Researcher: The target is a sulfurtransferase from Gammaproteobacteria, possibly a single domain of it, and the binder is a nanobody.

Target sequence: MLTADPLRRDSEGYLFDPEQWSETVAEAMAREADLTLSDDHWNVLRFMRRHLASEGVAPDVRHVVDFLVAQGELDKKRAKEHLFKLFPYGYMQQACKIAGFQRPRAWSTG

Starting nanobody: QVQLVESGGGSVQAGGSLRLSCAASGSTSGIINMGWYRQAPGKQRELVAAIYSSGFKNYADFVKGRFTISRDNAKNTVYLQMNSLKPEDTAVYYCKANLFSRDDPDLTEPYWGQGTQVTVSS

Modelled complex:
């Protein structure tokens, strides 16, 4: 079943406007990569969205790893392994895209 | 609002095997992981193994391949196959489920079973 998504996305598939994100959009984006979002995926994605809302900036991979460690059950090594298993194509290219973040800016002098 | 029911405990000779089961019921949506802890008399409760909804598994170092955790997602049931049991494995084994906290979504809310006794005689 195709999911129609009229939202504006850049050439690599990132949302232009993170405020147009929804969990339905996230599911549609994950399906493009043949990924079905489990409760483990949602645990991470919802943290990423909360971090953006509270801190004003998207979390980097270290913030997500620390979050998983703080929830207990995992040390830092296991948390990294867990995160890689959830998003095998990478934090920036897969997790951030599904979480509805804008494409990371190119390096700048500013 | 999750209830956990353990089964499969009992007495066994050293070198033997047991299989523990833990069935989750109630409001089971949002379970992040399920697993097993154990507590021997006079000791602190310690992690044995946990399995995540994605299938990721985490084992305590003392398991050393003797125990295998598995999950039947359709039944919300987690199993612990315990092989090569030793007298030091004697403990009450508790099932635990972690769900998203309703009060702070960055945290989890643990639910515990009543425990099942495992006794390994030499």
């Amino acid at each position: 079943m195709l999911t129609a998504d009229p939202l504006r996305r850049d050439s690599e598939g990132y949302l232009f406007d993170p405020e147009q994100w929804s969990e339905t959009v996230a599911e549609a984006m994950a399906r493009e990569a043949d990924l079905t979002l489990s409760d483990d995926h949602w645990n991470v994605l919802r943290f990423m969205r909360r971090h953006l809302a509270s801190e004003g900036v998207a979390p980097d991979v270290r913030h997500v790893v620390d979050f998983l460690v703080a929830q207990g059950e995992l040390d830092k090594k296991r948390a990294k392994e867990h995160l890689f298993k959830l998003f095998p194509y990478g934090y920036m290219q897969q997790a951030c895209k599904i979480a509805g973040f804008q494409r990371p800016r190119a390096w700048s002098t500013g | 609002q999750v209830q956990l029911v353990e089964s499969g405990g009992g007495s066994v000779q050293a070198g033997g095997s047991l299989r523990l089961s833990c069935a989750a019921s109630g409001s089971t949506s949002g379970i992040i992981n399920m697993g097993w802890y154990r507590q021997a008399p006079g000791k602190q409760r310690e992690l044995v193994a946990a399995i995540y909804s994605s299938g990721f598994k985490n084992y305590a170092d003392f398991v050393k391949g003797r125990f295998t955790i598995s999950r039947d997602n359709a039944k919300n049931t987690v199993y612990l196959q315990m092989n090569s049991l030793k007298p030091e494995d004697t403990a009450v084994y508790y099932c635990k489920a972690n769900l998203f906290s309703r009060d702070d979504p960055d945290l989890t809310e643990p639910y515990w079973g009543q425990g099942t006794q495992v006794t390994v005689s030499s």

Where is the site?

Modeller: It is mostly helical, taking in the target's D39 to R50, F67 to Q71 and R78 to L86, plus a loop carrying E73 and L74. Numbering is sequential along each chain, with no antibody scheme. Every structure and binding effect we discuss is computed, not measured.

Researcher: The first trial is A50E, in the binder's CDR2. How would binding shift?

Modeller: It would probably weaken sharply. A50 only grazes the target's E73, and with glutamate there the complex has no reliable pose. A longer, negative side chain beside E73 plausibly brings both crowding and repulsion. The starting sequence remains the working design.

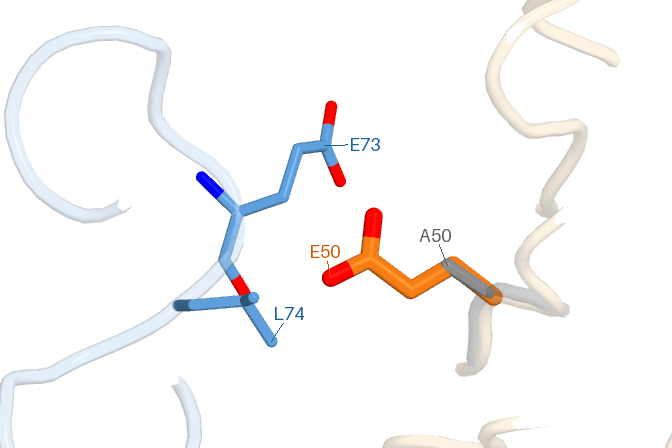
A50E on the earlier pose near target E73 and L74, with the old side chain gray, the new one orange and target residues blue. Only one of the repeated predictions is pictured each time, with dashes for its possible hydrogen bonds; a bond that most other predictions lack is treated as absent in the text.

Researcher: How would you categorise T108Y, in CDR3?

Modeller: As affinity-enhancing, by prediction. Both residues rest against the target's Q71, but the ring offers more surface. Binder I32 also gains contact with target N43, and binder F100 with target D39 and W42, so the loops may settle more snugly. Y108 joins the working design.

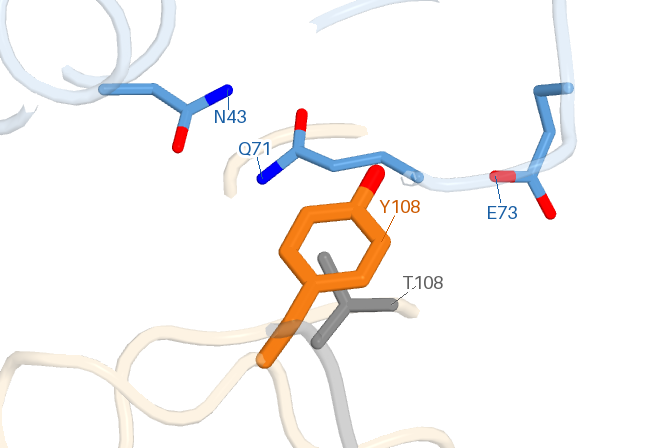
T108Y with target N43, Q71 and E73.

Researcher: Does F56N, in CDR2, improve recognition of the target?

Modeller: No, predicted recognition gets much worse. F56 lies against the target's E81, H82 and K85, and the variant finds no dependable pose. Losing that broad ring seems more than this design can absorb, so F56 stays.

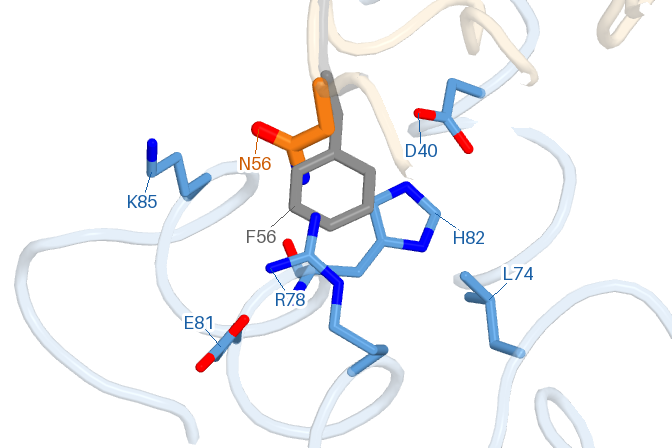
F56N on the earlier pose, near target E81, H82 and K85.

Researcher: Does N98R, in CDR3, sacrifice binding strength?

Modeller: Yes, a great deal in the model. N98 hydrogen-bonds to the target's E73. Arginine forms a salt bridge there and bonds to the backbone of target Q71, but binder Y108 loses its contact with Q71, and binder R102 ends up near the like-charged target R46. The longer side chain may disturb the loop more than its new bonds repay. N98 stays.

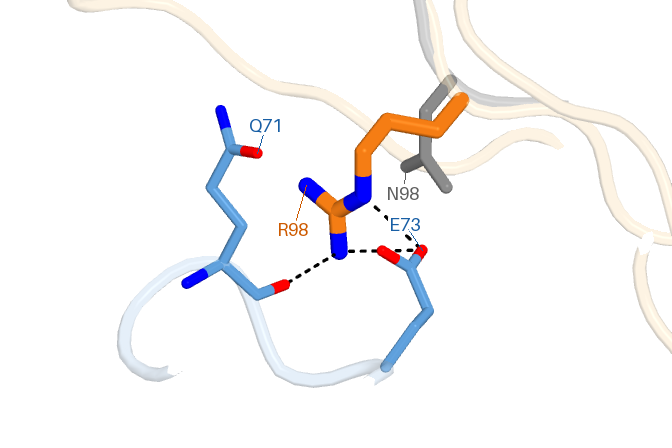
N98R with target Q71 and E73.

Researcher: Should S53H, in CDR2, go into affinity maturation?

Modeller: No, it is predicted to undermine binding badly. S53 hydrogen-bonds to the target's backbone at D39 and D40, while histidine yields no convincing pose. A ring probably cannot fit so close to the main chain.

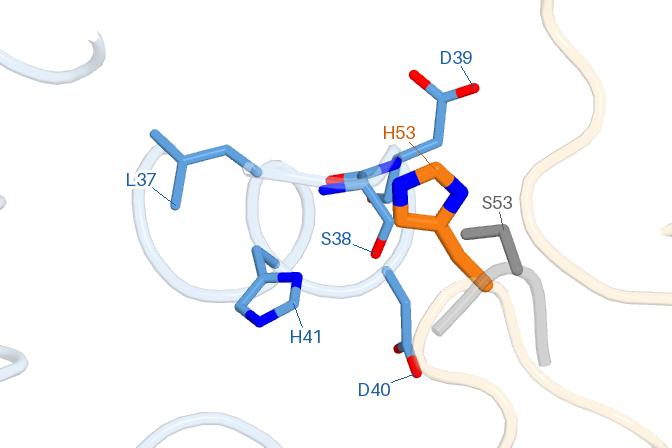
S53H on the earlier pose, near target S38, D39 and D40.

Researcher: What would F56L do to binding?

Modeller: It would likely weaken it greatly. No trustworthy pose replaces the one with F56 against target E81, H82 and K85. Leucine is hydrophobic but not flat, so greasiness alone does not appear to stand in for the ring. We keep F56.

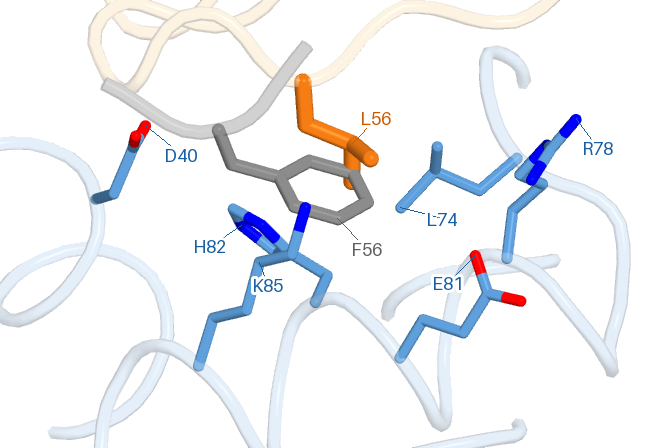
F56L near target E81, H82 and K85.

Researcher: Which category does Y52F, in CDR2, fall into?

Modeller: It is predicted to enhance affinity. The ring keeps its contacts with target D40, L74 and H82. Meanwhile binder Y37 gains a hydrogen bond to the backbone of target G72, and binder L47 and A50 close against target E73. The hydroxyl had no evident bonding partner on the target, so removing it may allow a closer fit. F52 enters the working design.

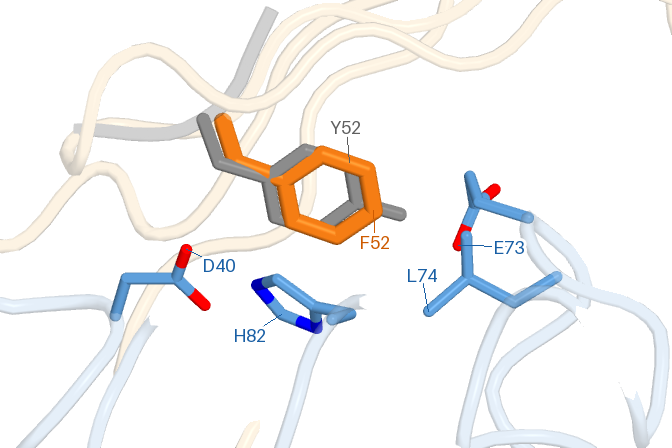
Y52F with target D40, E73, L74 and H82.

Researcher: Is the target recognised better with L107Y, in CDR3?

Modeller: No, predicted recognition is about the same. L107 leans on the target's R50, whereas tyrosine makes no lasting contact. That contact seems to matter little, and the working design keeps leucine.

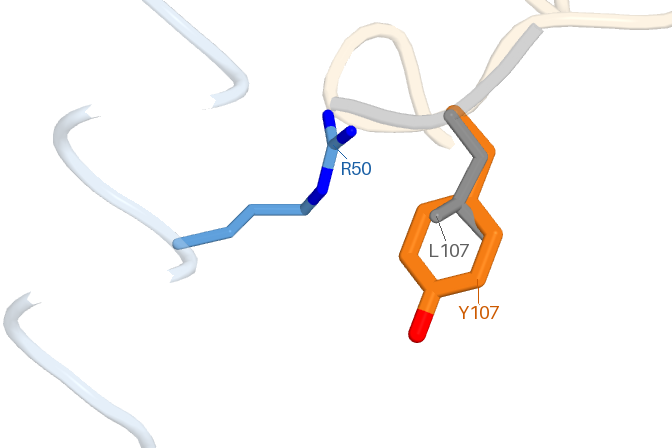
L107Y with target R50.

Researcher: Does S54N, in CDR2, cost any strength?

Modeller: Yes, the computed loss is large. S54 both nestles against the target's D40 and hydrogen-bonds to it, while asparagine bonds only through its backbone. Binder S53 picks up bonds to D40, but binder K96 loses its packing on target E73. A small hydroxyl seems better suited to this aspartate, so S54 stays.

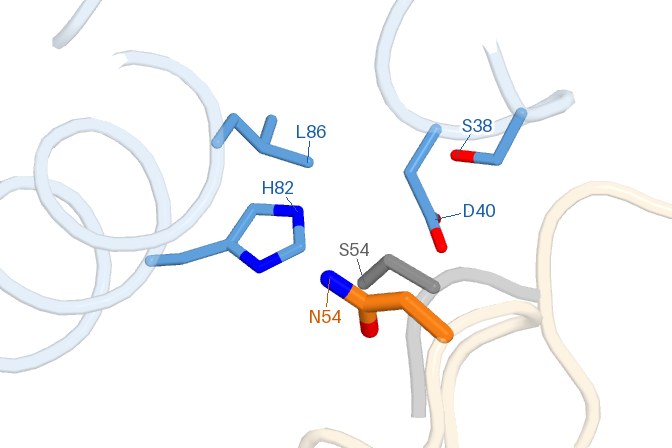
S54N with target S38, D40, H82 and L86.

Researcher: Is S53Y one to take into maturation?

Modeller: No, it looks very damaging to predicted binding. Serine's hydrogen bond to the backbone of target D40 goes. Tyrosine lies against target S38 and bonds to D40 through its own backbone, as binder S54 now does. Binder F52 also reaches target E73, but the gains apparently cannot offset fitting a ring into serine's place.

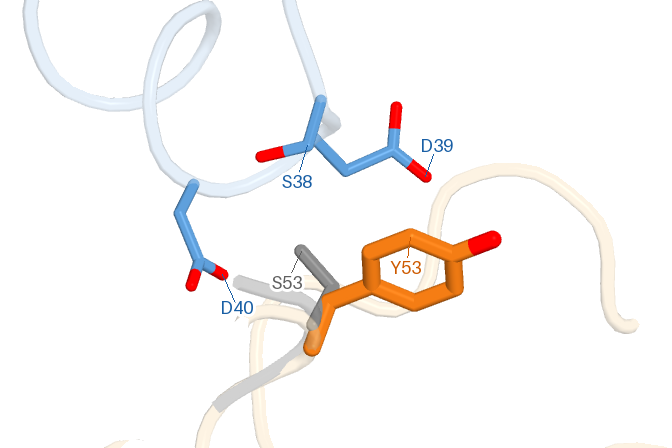
S53Y with target S38, D39 and D40.

Researcher: And how would binding respond to S53N?

Modeller: It would probably fall steeply. Asparagine touches target D39, and the bond to D40's backbone is again replaced by one from the binder's backbone, with the same changes at binder F52 and S54. All three larger residues fare poorly, which suggests that this spot needs serine's size and hydroxyl. S53 stays.

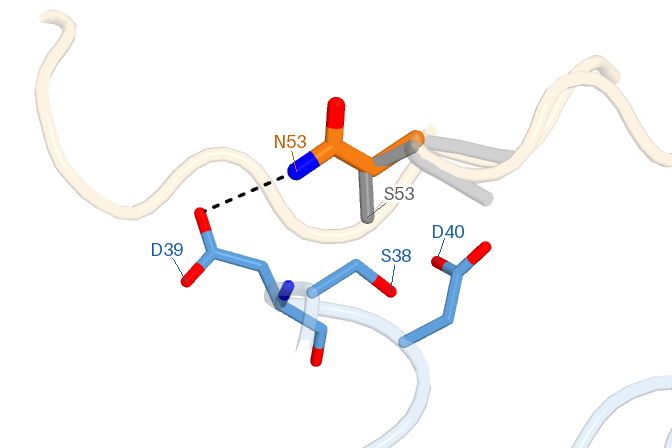
S53N with target S38, D39 and D40.

Researcher: How do you class N33T in CDR1 together with F100Q in CDR3?

Modeller: As strongly affinity-reducing in the prediction. Position 33 only brushes target E73 either way. F100 spreads across target D39, W42, N43 and R46, whereas glutamine merely skims target R50. Binder I32, Y37 and K96 lose contacts too, though S53, S54 and P105 gain some. The missing ring is the natural suspect, but the swaps are not separated here. Neither is kept.

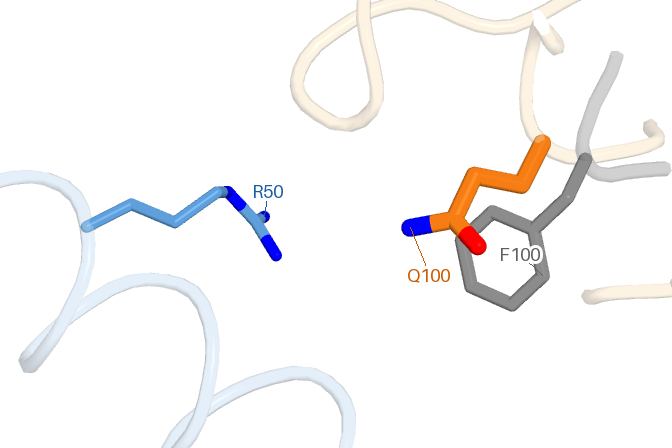
F100Q with target R50, the old binder laid onto the new pose.

Researcher: Does I32E, in CDR1, help the binder recognise the target?

Modeller: No, modelled recognition is far poorer. I32 sits against target N43. Glutamate hydrogen-bonds to N43 and touches target D39 and D40, but that puts its negative charge beside D40's. Binder K96 also loses contacts with target Q71 and E73. Repulsion probably outweighs the new bond, and I32 stays.

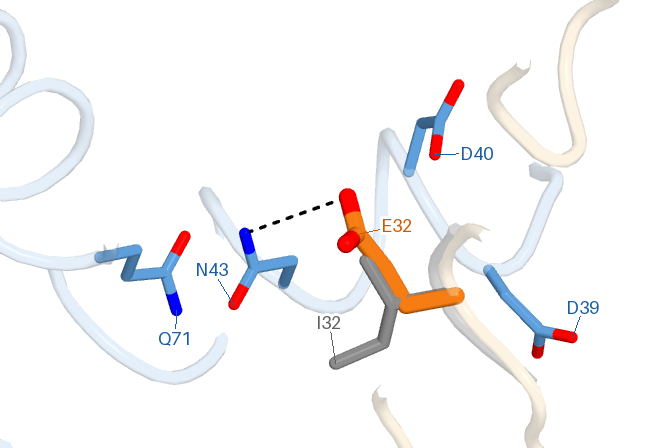
I32E with target D39, D40, N43 and Q71.

Researcher: Is strength given up with N33F?

Modeller: Yes, a lot, by prediction. Phenylalanine presses on the target's E73, which asparagine hardly reaches. Yet binder L47 and A50 come away from E73, and binder Y37 loses its bond to target G72. The ring may prop this region apart, despite a salt bridge gained between binder D106 and target R50. We keep N33.

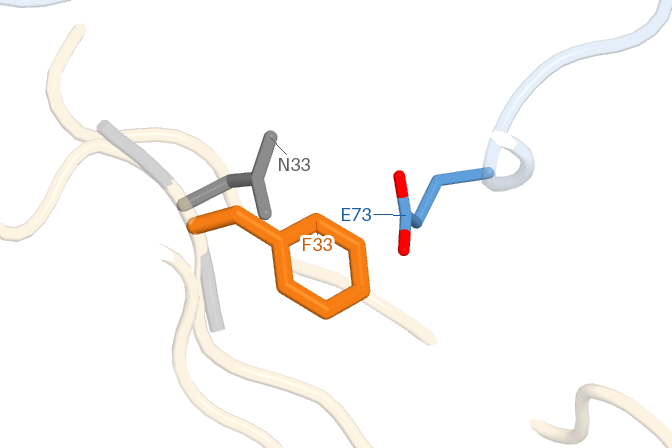
N33F with target E73.

Researcher: Should F56E plus N98H go forward for maturation?

Modeller: No, the pair is expected to hurt binding severely. F56 covers target L74, E81, H82 and K85; glutamate trades that for a hydrogen bond to H82 and a salt bridge with K85. Histidine gives up N98's bond to target E73 and scarcely touches the target. Either swap, or both, could be responsible.

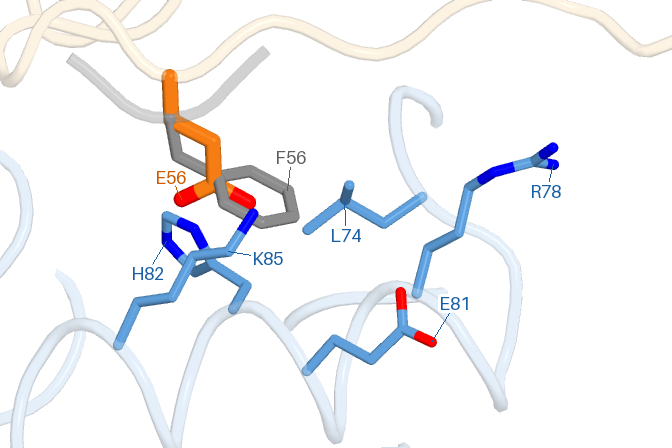
F56E with target L74, R78, E81, H82 and K85.

Researcher: How would binding change with F56N plus P105R, in CDR3?

Modeller: It would probably strengthen. N56 drops the ring's contacts with target L74 and E81, but stays against H82 and K85 and hydrogen-bonds to H82. R105 exchanges proline's backbone bond to target R46 for a salt bridge with target E23, although it sits near R46's positive charge. Binder N33 and F52 also pack against target E73.

F56N alone fared badly earlier, but that design still had Y52, and P105R is not tested alone, so neither swap can take the credit. Evidently the ring at 56 is dispensable in some settings. Both swaps join the working design.

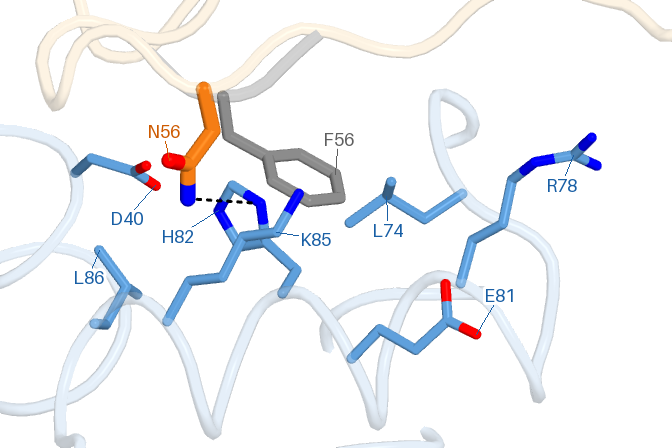
F56N with target L74, E81, H82 and K85.

Researcher: What category fits Y59G, in CDR2?

Modeller: Affinity-neutral, as computed. Y59 barely reaches the target's R78, and glycine bonds to it through the backbone, while binder D106 loses its packing on target R50. The tyrosine side chain seems to add little at the interface. The working design is unchanged.

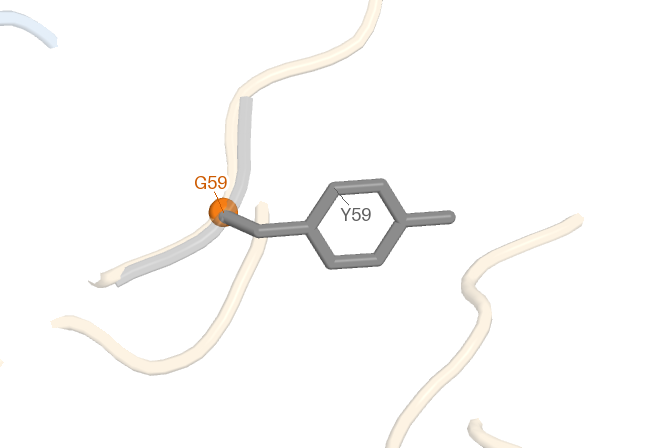
Y59G, with no target residue close enough to be drawn.

Researcher: Does S54T with N56P improve recognition?

Modeller: No, it is predicted to worsen greatly. S54 bonds to target D40 and N56 to target H82, and the variant has no credible pose. Threonine's extra methyl could crowd D40, while proline restricts the backbone and cannot make N56's bond. Their effects cannot be told apart, and neither is kept.

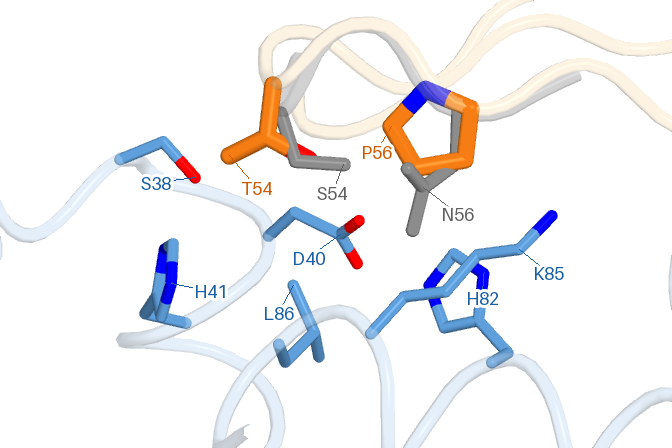
S54T and N56P on the earlier pose, near target D40, H82 and K85.

Researcher: Which design comes out best overall?

Modeller: The one carrying Y52F, F56N, P105R and T108Y. It is predicted to bind far better than the start, with a confidently modelled interface.

Its sequence: QVQLVESGGGSVQAGGSLRLSCAASGSTSGIINMGWYRQAPGKQRELVAAIFSSGNKNYADFVKGRFTISRDNAKNTVYLQMNSLKPEDTAVYYCKANLFSRDDRDLYEPYWGQGTQVTVSS

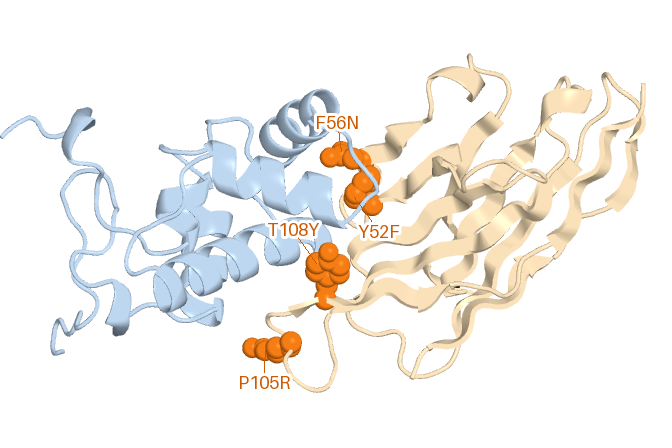
The whole final complex, with the target pale blue, the binder pale orange and side chains that differ from the start as orange spheres.

Researcher: So what does this target want from a binder?

Modeller: The predictions favor small serines at binder positions 53 and 54, hydrogen-bonding around target D39 and D40. They favor a ring without a hydroxyl at 52, against target D40, L74 and H82, and tyrosine at 108, against target F67 and Q71. F100, across target W42 and its neighbours, also looks worth keeping, though it is only changed as part of a pair.

Target E73 is a hub, bonded by binder Y37, N58, K96 and N98, with A50 and N33 compact beside it. Position 56 faces target H82 and K85 and works as phenylalanine, or as asparagine alongside F52 and R105, which reaches target E23. Positions 59 and 107 tolerate the swaps tried.

The predictions argue against acids at 32 or 50, next to the target's own acids, and against extra bulk at 33, 53, 54 or 98. Even a new salt bridge can be a poor trade if it unsettles the contacts around it.